A nanobody against a DUF488 domain-containing protein

We begin with a nanobody of 119 residues, modelled against a mostly helical face of a DUF488 domain-containing protein from Anaerolineae. Every structure and every effect on binding here is computed rather than measured, and any of them may be mistaken.

The target sequence: MTDTKQHLCRVGTARIDYRGHAGQRVLNTTIKSGTGLGAVFAPTWKLVMASKQGKLSWQAYIEEYTALMRQRYADNPAAFLEALNSDELIVCCYCRDTHATTKHCHRYILVEILEKIAVHHGNGFEYIGEIHNRR

The starting nanobody: QVQLQESGGGLVQAGGSLRLSCAASGSISDALRVGWYRQAPGKLRELVAAIYGSGGTAYADSVKGRFTISRDNAKNTVYLQMNSLKAEDTAVYYCNARLLTSSGAENYWGQGTQVTVSS

Backbone model:
Amino acid sequence: MTDTKQHLCRVGTARIDYRGHAGQRVLNTTIKSGTGLGAVFAPTWKLVMASKQGKLSWQAYIEEYTALMRQRYADNPAAFLEALNSDELIVCCYCRDTHATTKHCHRYILVEILEKIAVHHGNGFEYIGEIHNRR
Amino acid sequence: QVQLQESGGGLVQAGGSLRLSCAASGSISDALRVGWYRQAPGKLRELVAAIYGSGGTAYADSVKGRFTISRDNAKNTVYLQMNSLKAEDTAVYYCNARLLTSSGAENYWGQGTQVTVSS
Repeated sequence: MTDTKQHLCRVGTARIDYRGHAGQRVLNTTIKSGTGLGAVFAPTWKLVMASKQGKLSWQAYIEEYTALMRQRYADNPAAFLEALNSDELIVCCYCRDTHATTKHCHRYILVEILEKIAVHHGNGFEYIGEIHNRR
Repeated sequence: QVQLQESGGGLVQAGGSLRLSCAASGSISDALRVGWYRQAPGKLRELVAAIYGSGGTAYADSVKGRFTISRDNAKNTVYLQMNSLKAEDTAVYYCNARLLTSSGAENYWGQGTQVTVSS
């Protein structure tokens, strides 16, 4: 390879109760309880409440969350690059319902956003799927 | 369970064009993202282009301005228009779809189609 894609970030999604393993960075990306780096990726309380109250279609939710992340990236790209500097990054949020017809979970949108940013910076990116706790 | 089938590969002279198609056996209108990857012998598979559920796109720097990804949800088909082809574009091209299932998001891959660019 002529470019030094010096880092591959393997990204997974998980429910908030995921505990993680050594070598993983696990981020709580919820507005309710996210802190530190995870909080950078949390939706606003207004967006969460509008979604819960049925005031947003799924497409409108995608657009609003994506616009929020675009603004936060513009304001602080270093936070996004720090997340992508992980070897394995697991982004967590609450799982609403796997049988429901609406699945308003920002963690899947966040994967898209992180992939776009990684490509923009010439970094490697692999989505490794939904991760579950193992015992 | 969605199956993906690529077509449109082949041999083309440098400077030429090809259009790849990826037909899905089921709906991909709700896909979190669809895209094209490529792999040349001895190299890692790399993203070429993607369309996300948000409507945004991503392109590898090496193909920007030359390749265009598009989709037709009614036909469950993803396209890659490849213009101004170069020898370094020679690879097997794979279609990928990321779909949300009851167990979370899953990747689905096609079997690949060969593109060979001659000088």

Residues are numbered sequentially along each chain, without an antibody numbering scheme.

Look first at the target's Glu115. The nanobody surrounds it with salt bridges from Arg33 in CDR1 and Arg98 in CDR3, and hydrogen bonds from framework Tyr37 and CDR2 Tyr52. That same Tyr52 lies against the target's Glu112 and Lys116, while the nanobody's Ser54 hydrogen-bonds to Glu112 and its Leu47 rests on the target's Val119.

Nearby, the target presents the rings of Tyr108, on a helix, and Tyr127, on a strand. The nanobody's Leu32, Leu100 and Ala105 meet Tyr108, with Leu100 also reaching the target's Lys103. Its Arg98 and Ala105 lie against Tyr127, and its Asn107 hydrogen-bonds to that tyrosine's backbone. In each round we mutate the parent sequence, meaning the best design so far, and compare the variant with it.

Round 1. We make L32I in CDR1, and predicted affinity falls. The nanobody's Leu32 rests against the target's Tyr108, but with isoleucine the model cannot place the binder reliably, so we have no new contacts to read. Both side chains are hydrophobic and equal in size, but isoleucine branches closer to the backbone. That suggests shape matters here as well as hydrophobicity.

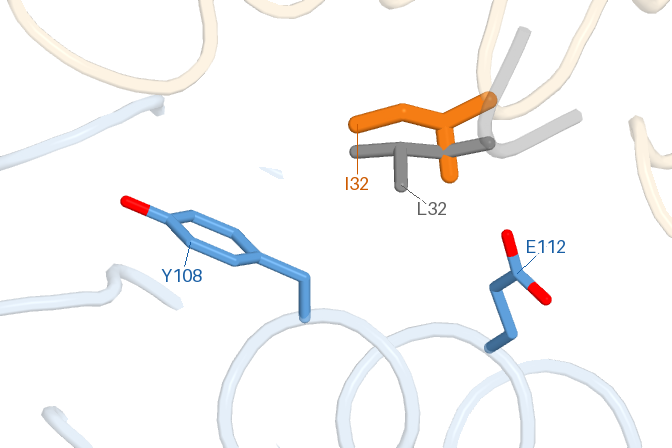
L32I near the target's Tyr108 and Glu112, with the old side chain in gray, the new one in orange and target residues in blue. The close-ups each come from a single predicted structure, whose polar contacts are dashed; the text goes by what most predictions agree on, which may be fewer bonds.

Round 2. G104L, in CDR3, is predicted to destabilize the complex. The nanobody's Gly104 only grazes the target's Tyr108 and Glu130, and the leucine variant has no dependable binding geometry. A glycine with so little contact can look like spare room. However, glycine also permits backbone angles that other residues find costly, and the loop may need that freedom.

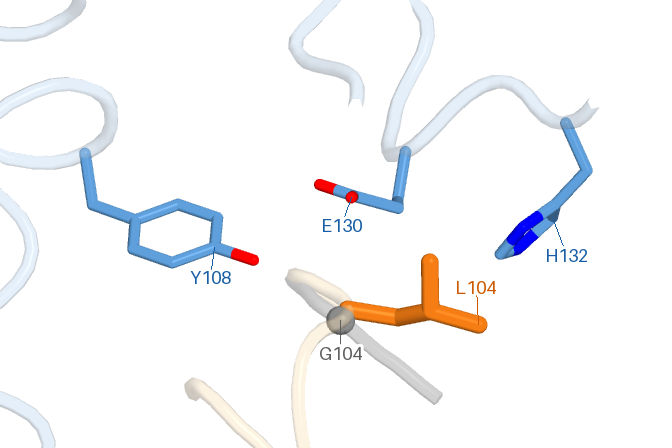
G104L laid onto the parent's pose, with the target's Tyr108, Glu130 and His132.

Round 3. With N107F, also in CDR3, predicted affinity drops. In the parent sequence, Asn107 hydrogen-bonds to the backbone of the target's Tyr127. Phenylalanine has no side-chain group to make that bond, and it is considerably larger. Either difference could matter, though the variant's placement is too uncertain to tell us which.

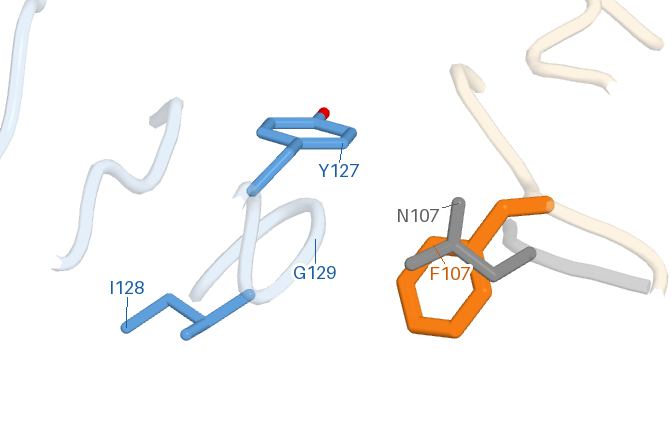
N107F beside the target's Tyr127, Ile128 and Gly129.

Round 4. We pair S54Y in CDR2 with G104T in CDR3, and together they are predicted to destabilize the complex. Ser54 had offered a hydrogen bond to the target's Glu112, while Gly104 had skimmed Tyr108 and Glu130. No trustworthy arrangement emerges for the variant. Tyrosine carries its hydroxyl much farther out than serine does, and threonine restricts a backbone that glycine left flexible, but we cannot divide the blame between them.

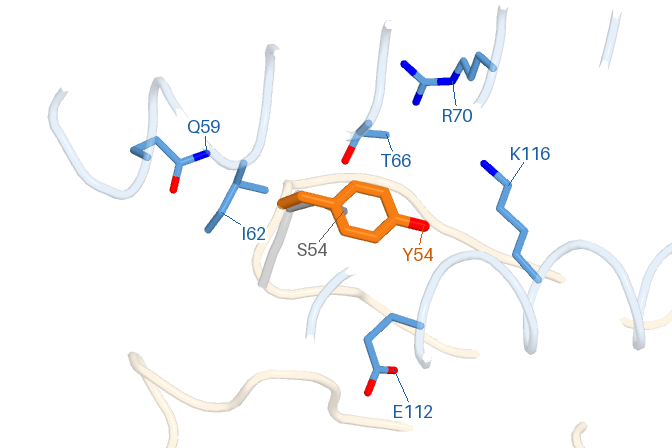
S54Y, with the target's Gln59, Ile62, Thr66, Arg70, Glu112 and Lys116.

Round 5. S102A, in CDR3, leaves predicted affinity essentially unchanged. The nanobody's Ser102 just brushes the target's Lys103, and alanine makes no consistent contact with the target. We can infer that this hydroxyl contributes little. With nothing gained, we keep the serine.

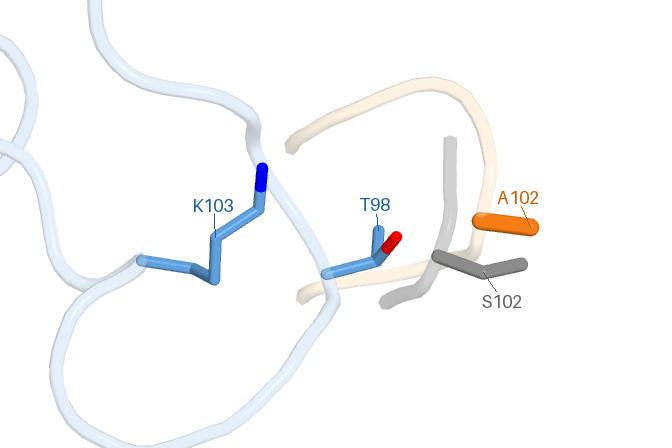
S102A near the target's Thr98 and Lys103.

Round 6. Predicted affinity falls with A105D. In the parent sequence, this CDR3 alanine tucks against the target's Tyr108 and Tyr127; with aspartate, the model does not settle on a reliable complex. A carboxylate is costly to strip of water, and aromatic rings offer little to compensate. The likely difficulty is a full negative charge in a confined spot.

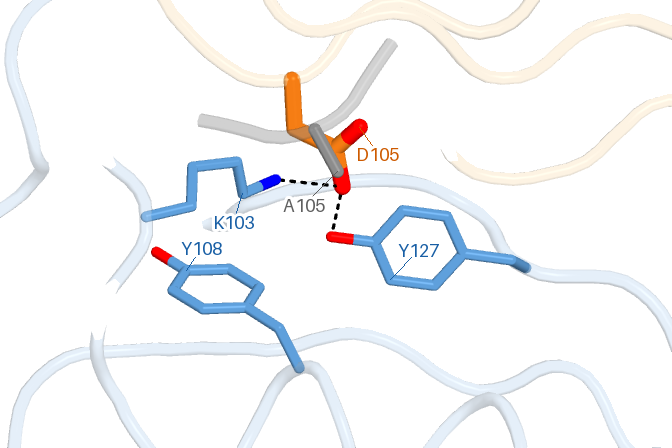
A105D with the target's Lys103, Tyr108 and Tyr127.

Round 7. The mutation is G104F, and it is predicted to destabilize the complex. In principle, a phenylalanine could turn glycine's glancing contact with the target's Tyr108 into aromatic stacking. We get no evidence of that, because the binder's position becomes uncertain. Leucine and phenylalanine now agree, which points to limited space or a backbone that needs glycine.

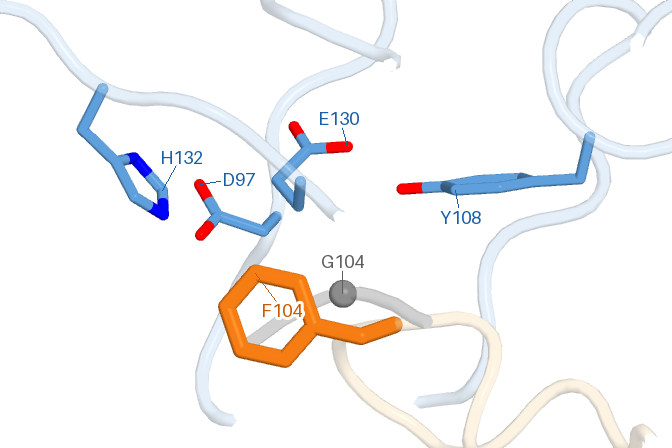
G104F among the target's Asp97, Tyr108, Glu130 and His132.

Round 8. Y52Q in CDR2 comes with G104N in CDR3, and predicted affinity declines. The nanobody's Tyr52 does double duty, laying its ring against the target's Glu112 and Lys116 while hydrogen-bonding to Glu115. Glutamine can form hydrogen bonds but lacks that broad surface. Asparagine, meanwhile, replaces the glycine near the target's Tyr108 and Glu130, where other substitutions have already fared poorly. The variant cannot be placed with confidence, and either mutation might be responsible.

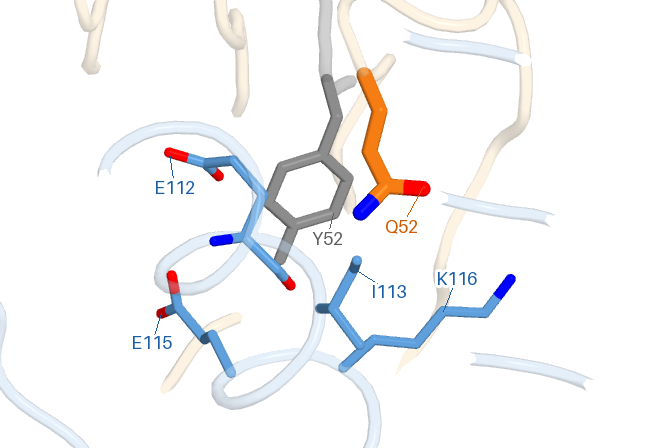
Y52Q against the target's Glu112, Ile113, Glu115 and Lys116.

Round 9. N107Y is predicted to destabilize the complex. Unlike phenylalanine, tyrosine can donate a hydrogen bond, but its hydroxyl sits well beyond the reach of the asparagine amide that meets the backbone of the target's Tyr127. Again we have no credible geometry to inspect. Taken together, these substitutions suggest that a large ring suits this CDR3 position poorly.

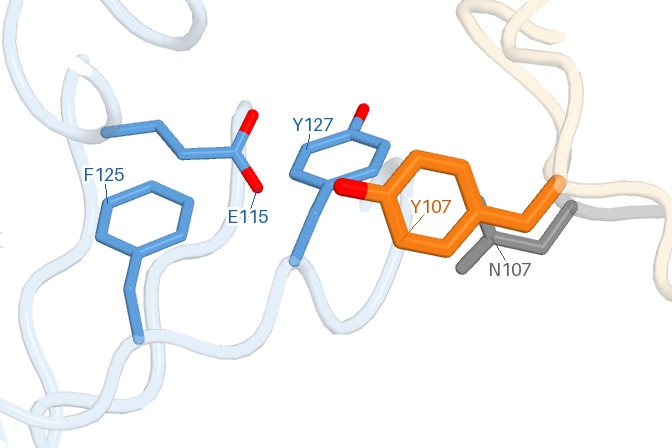
N107Y near the target's Glu115, Phe125 and Tyr127.

Round 10. When we make L100K in CDR3, predicted affinity goes down. The nanobody's Leu100 sits against the target's Lys103 and Tyr108, whereas the lysine variant's contacts remain unresolved. Lysine trades a compact hydrophobic tip for a flexible, charged one. It plausibly covers the tyrosine less well, and it may also be repelled by Lys103.

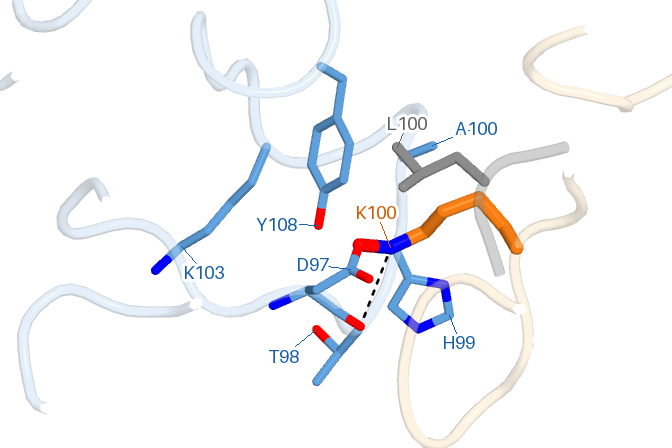
L100K with the target's Asp97, His99, Lys103 and Tyr108.

Round 11. R33K in CDR1 and R98E in CDR3 are jointly predicted to destabilize the complex. Both arginines form salt bridges with the target's Glu115, and Arg98 also lies against Tyr127. Lysine preserves the positive charge at 33, while glutamate reverses it at 98, facing an acidic partner. The reversal is the more natural suspect, but that is chemical inference: the mutations come together, and the resulting model is unreliable.

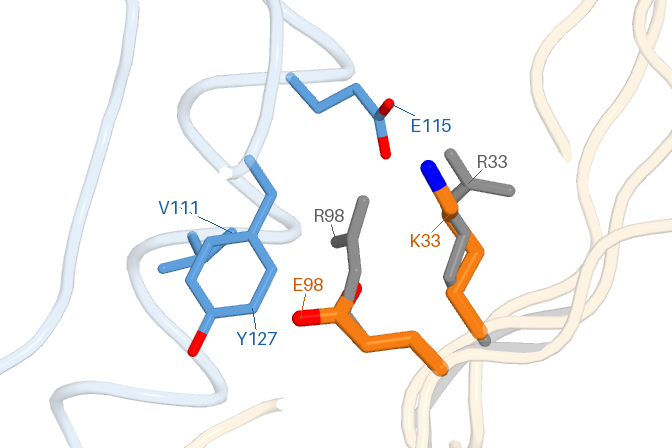
R98E and R33K laid onto the parent's pose, with the target's Val111, Glu115 and Tyr127.

Round 12. L100R lowers predicted affinity. Arginine can stack on aromatic rings, yet we obtain no convincing arrangement to replace leucine's contacts with the target's Tyr108 and Lys103. Since lysine behaves the same way, this CDR3 position appears to prefer a hydrophobic side chain to a long, positive one.

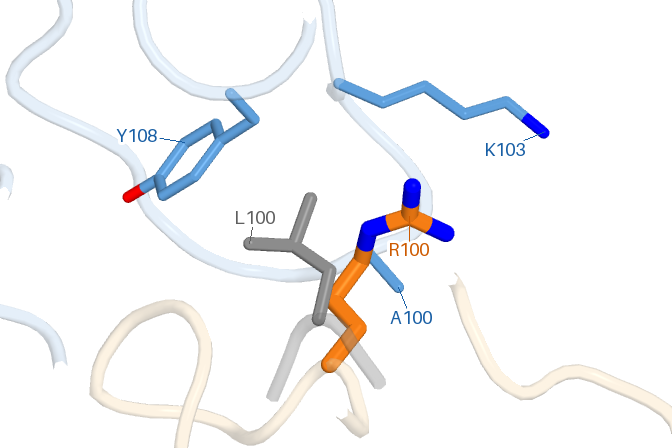
L100R beside the target's Ala100, Lys103 and Tyr108.

Round 13. We make A105S, and predicted affinity rises sharply. Serine nestles against the target's Tyr108 and Tyr127, just as alanine does. The new contacts appear elsewhere: the nanobody's Leu32 meets the target's Glu112, the backbone of its Gly53 hydrogen-bonds to Gln59, and its Ser54 rests on Thr66. The local contacts do not explain so large a gain, though the distant ones suggest that the nanobody seats itself a little differently. Compare this with aspartate: the site seems to accept a small polar group provided it is neutral. A105S enters the parent sequence.

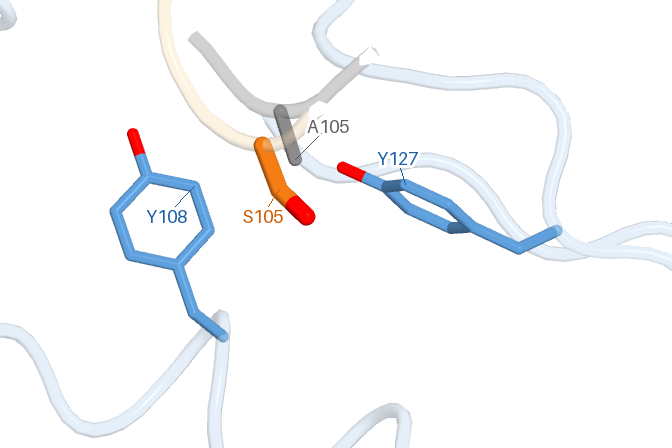
A105S with the target's Tyr108 and Tyr127.

Round 14. G53A, in CDR2, is predicted to stabilize the complex substantially. Alanine retains glycine's backbone hydrogen bond to the target's Gln59 and adds a methyl group against Ile62. Elsewhere, the nanobody's Leu47 gains contact with the target's Glu115. The methyl probably fills a small hydrophobic gap, and it may also steady the loop. Notice how differently this glycine behaves from Gly104: each has to be judged in its own surroundings. We carry G53A forward.

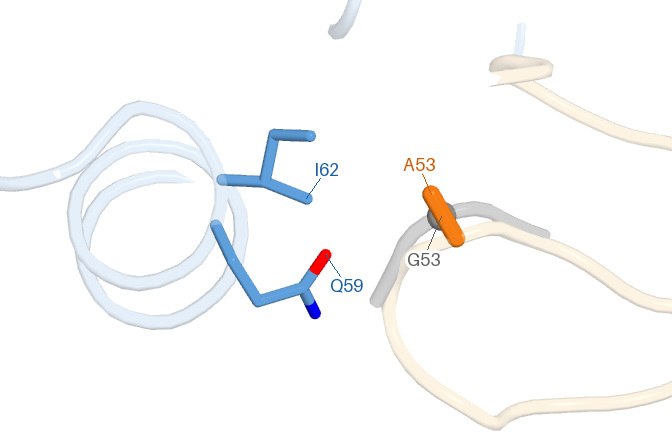
G53A next to the target's Gln59 and Ile62.

Round 15. Combining R33K in CDR1 with S54D in CDR2 raises predicted affinity. Aspartate keeps serine's contact with the target's Thr66 and adds a salt bridge to Arg70. Arg33, which by now lies against the target's Glu112 and pairs with both Glu112 and Glu115, gives way to a lysine that pairs only with Glu115. The nanobody's Leu32 also loses a contact with the target's Trp58. The new bridge to Arg70 is an appealing explanation, but neither mutation is tested alone. We do learn that Lys33 is compatible with a good predicted complex, which strengthens our suspicion of R98E in round 11. Both mutations join the parent sequence.

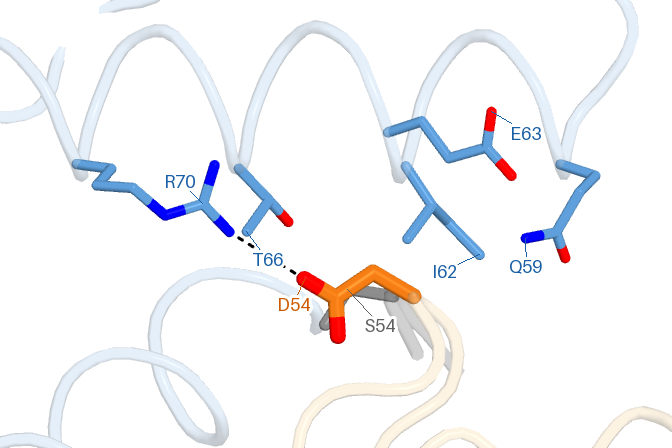
S54D with the target's Gln59, Ile62, Glu63, Thr66 and Arg70.

Round 16. With A58F, in CDR2, predicted affinity stays about level. Alanine scarcely reaches the target's Lys116 and Val119, whereas phenylalanine lies against both, and the nanobody's Lys33 picks up a salt bridge to Glu112. At the same time, its Leu32 loses contact with the target's Glu112, and its Tyr52 loses the hydrogen bond to Glu115. These gains and losses may simply cancel. We retain Ala58.

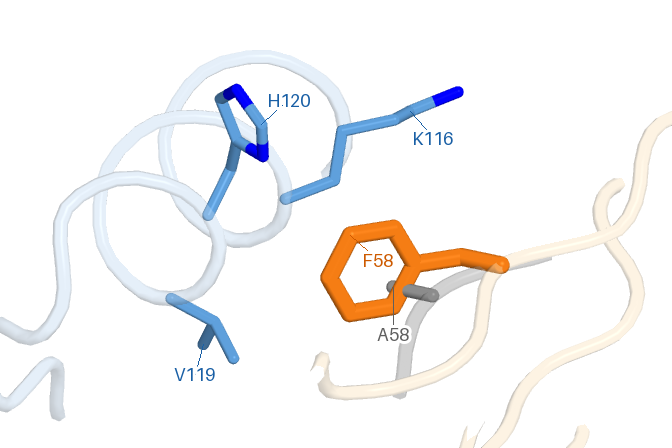
A58F near the target's Lys116, Val119 and His120.

Round 17. L32R in CDR1 and N107S in CDR3 are predicted to destabilize the complex severely. Leucine touches the target's Tyr108 and Glu112; arginine stays against Glu112 and forms a salt bridge with it, but leaves Tyr108. Asn107 now has only marginal contact with the target's Tyr127, and so does serine. Elsewhere, the nanobody's Asp54 gains a bridge to Lys116 and its Ala58 meets Val119, but its Ala53 loses both Gln59 and Ile62, and its Leu47 loses Glu115. It looks as though the interface shifts, with new salt bridges failing to repay the lost fit. The contacts cast more suspicion on L32R, although we cannot exclude N107S, and we keep neither.

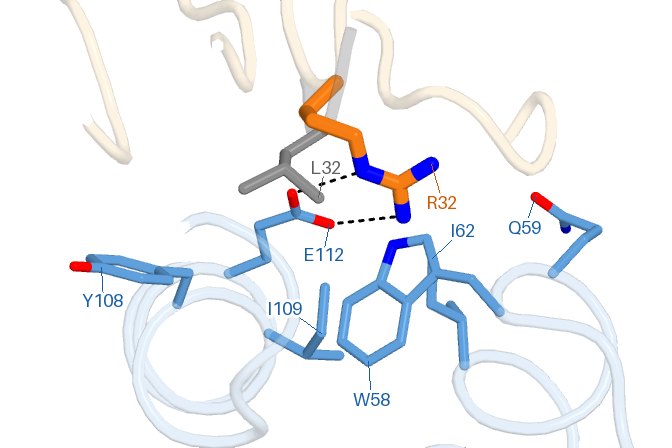
L32R among the target's Trp58, Gln59, Ile62, Tyr108, Ile109 and Glu112.

The best design overall is therefore the one from round 15, carrying R33K, G53A, S54D and A105S. Its predicted affinity is far above that of the starting nanobody, and its interface is modelled with confidence.

The final sequence: QVQLQESGGGLVQAGGSLRLSCAASGSISDALKVGWYRQAPGKLRELVAAIYADGGTAYADSVKGRFTISRDNAKNTVYLQMNSLKAEDTAVYYCNARLLTSSGSENYWGQGTQVTVSS

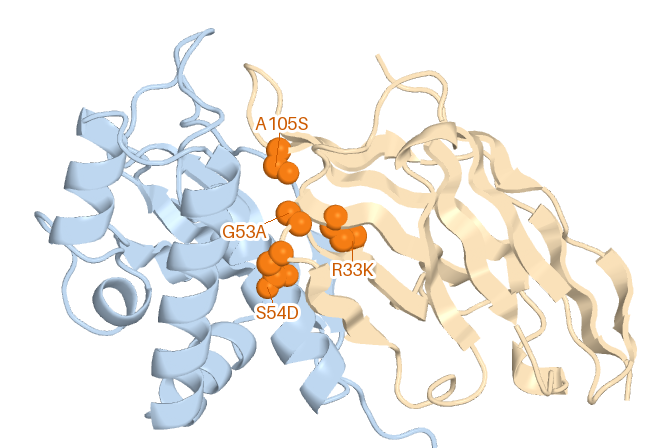
The whole final complex, with the target in pale blue, the nanobody in pale orange and the side chains that differ from the start as orange spheres.

So what does this target want? The predictions favor positive charges and hydrogen-bond donors around its Glu115. The nanobody supplies Lys33, Tyr37, Tyr52 and Arg98, with Arg98 also bridging to Glu112 and lying against Tyr127. Framework Leu47 covers the target's Glu115 and Val119, though neither it nor Tyr37 is varied here.

At the target's aromatic patch, the predictions favor uncharged side chains that fit closely: Leu32 against Tyr108, Leu100 against Trp58 and Tyr108, and a small serine at 105, which touches Tyr108 and Tyr127 and hydrogen-bonds to the latter through its backbone. In CDR2, they favor alanine at 53 for the target's Gln59 and Ile62 and, alongside Lys33, aspartate at 54 facing Arg70.

They argue against replacing the nanobody's Gly104, and against isoleucine at 32, positive charge at 100, aspartate at 105 and large rings at 107. On the weaker evidence of paired mutations, they also discourage arginine at 32, glutamine at 52, tyrosine at 54 and glutamate at 98. Above all, the predictions favor small additions that preserve the surrounding fit, since a new contact can come at the price of others.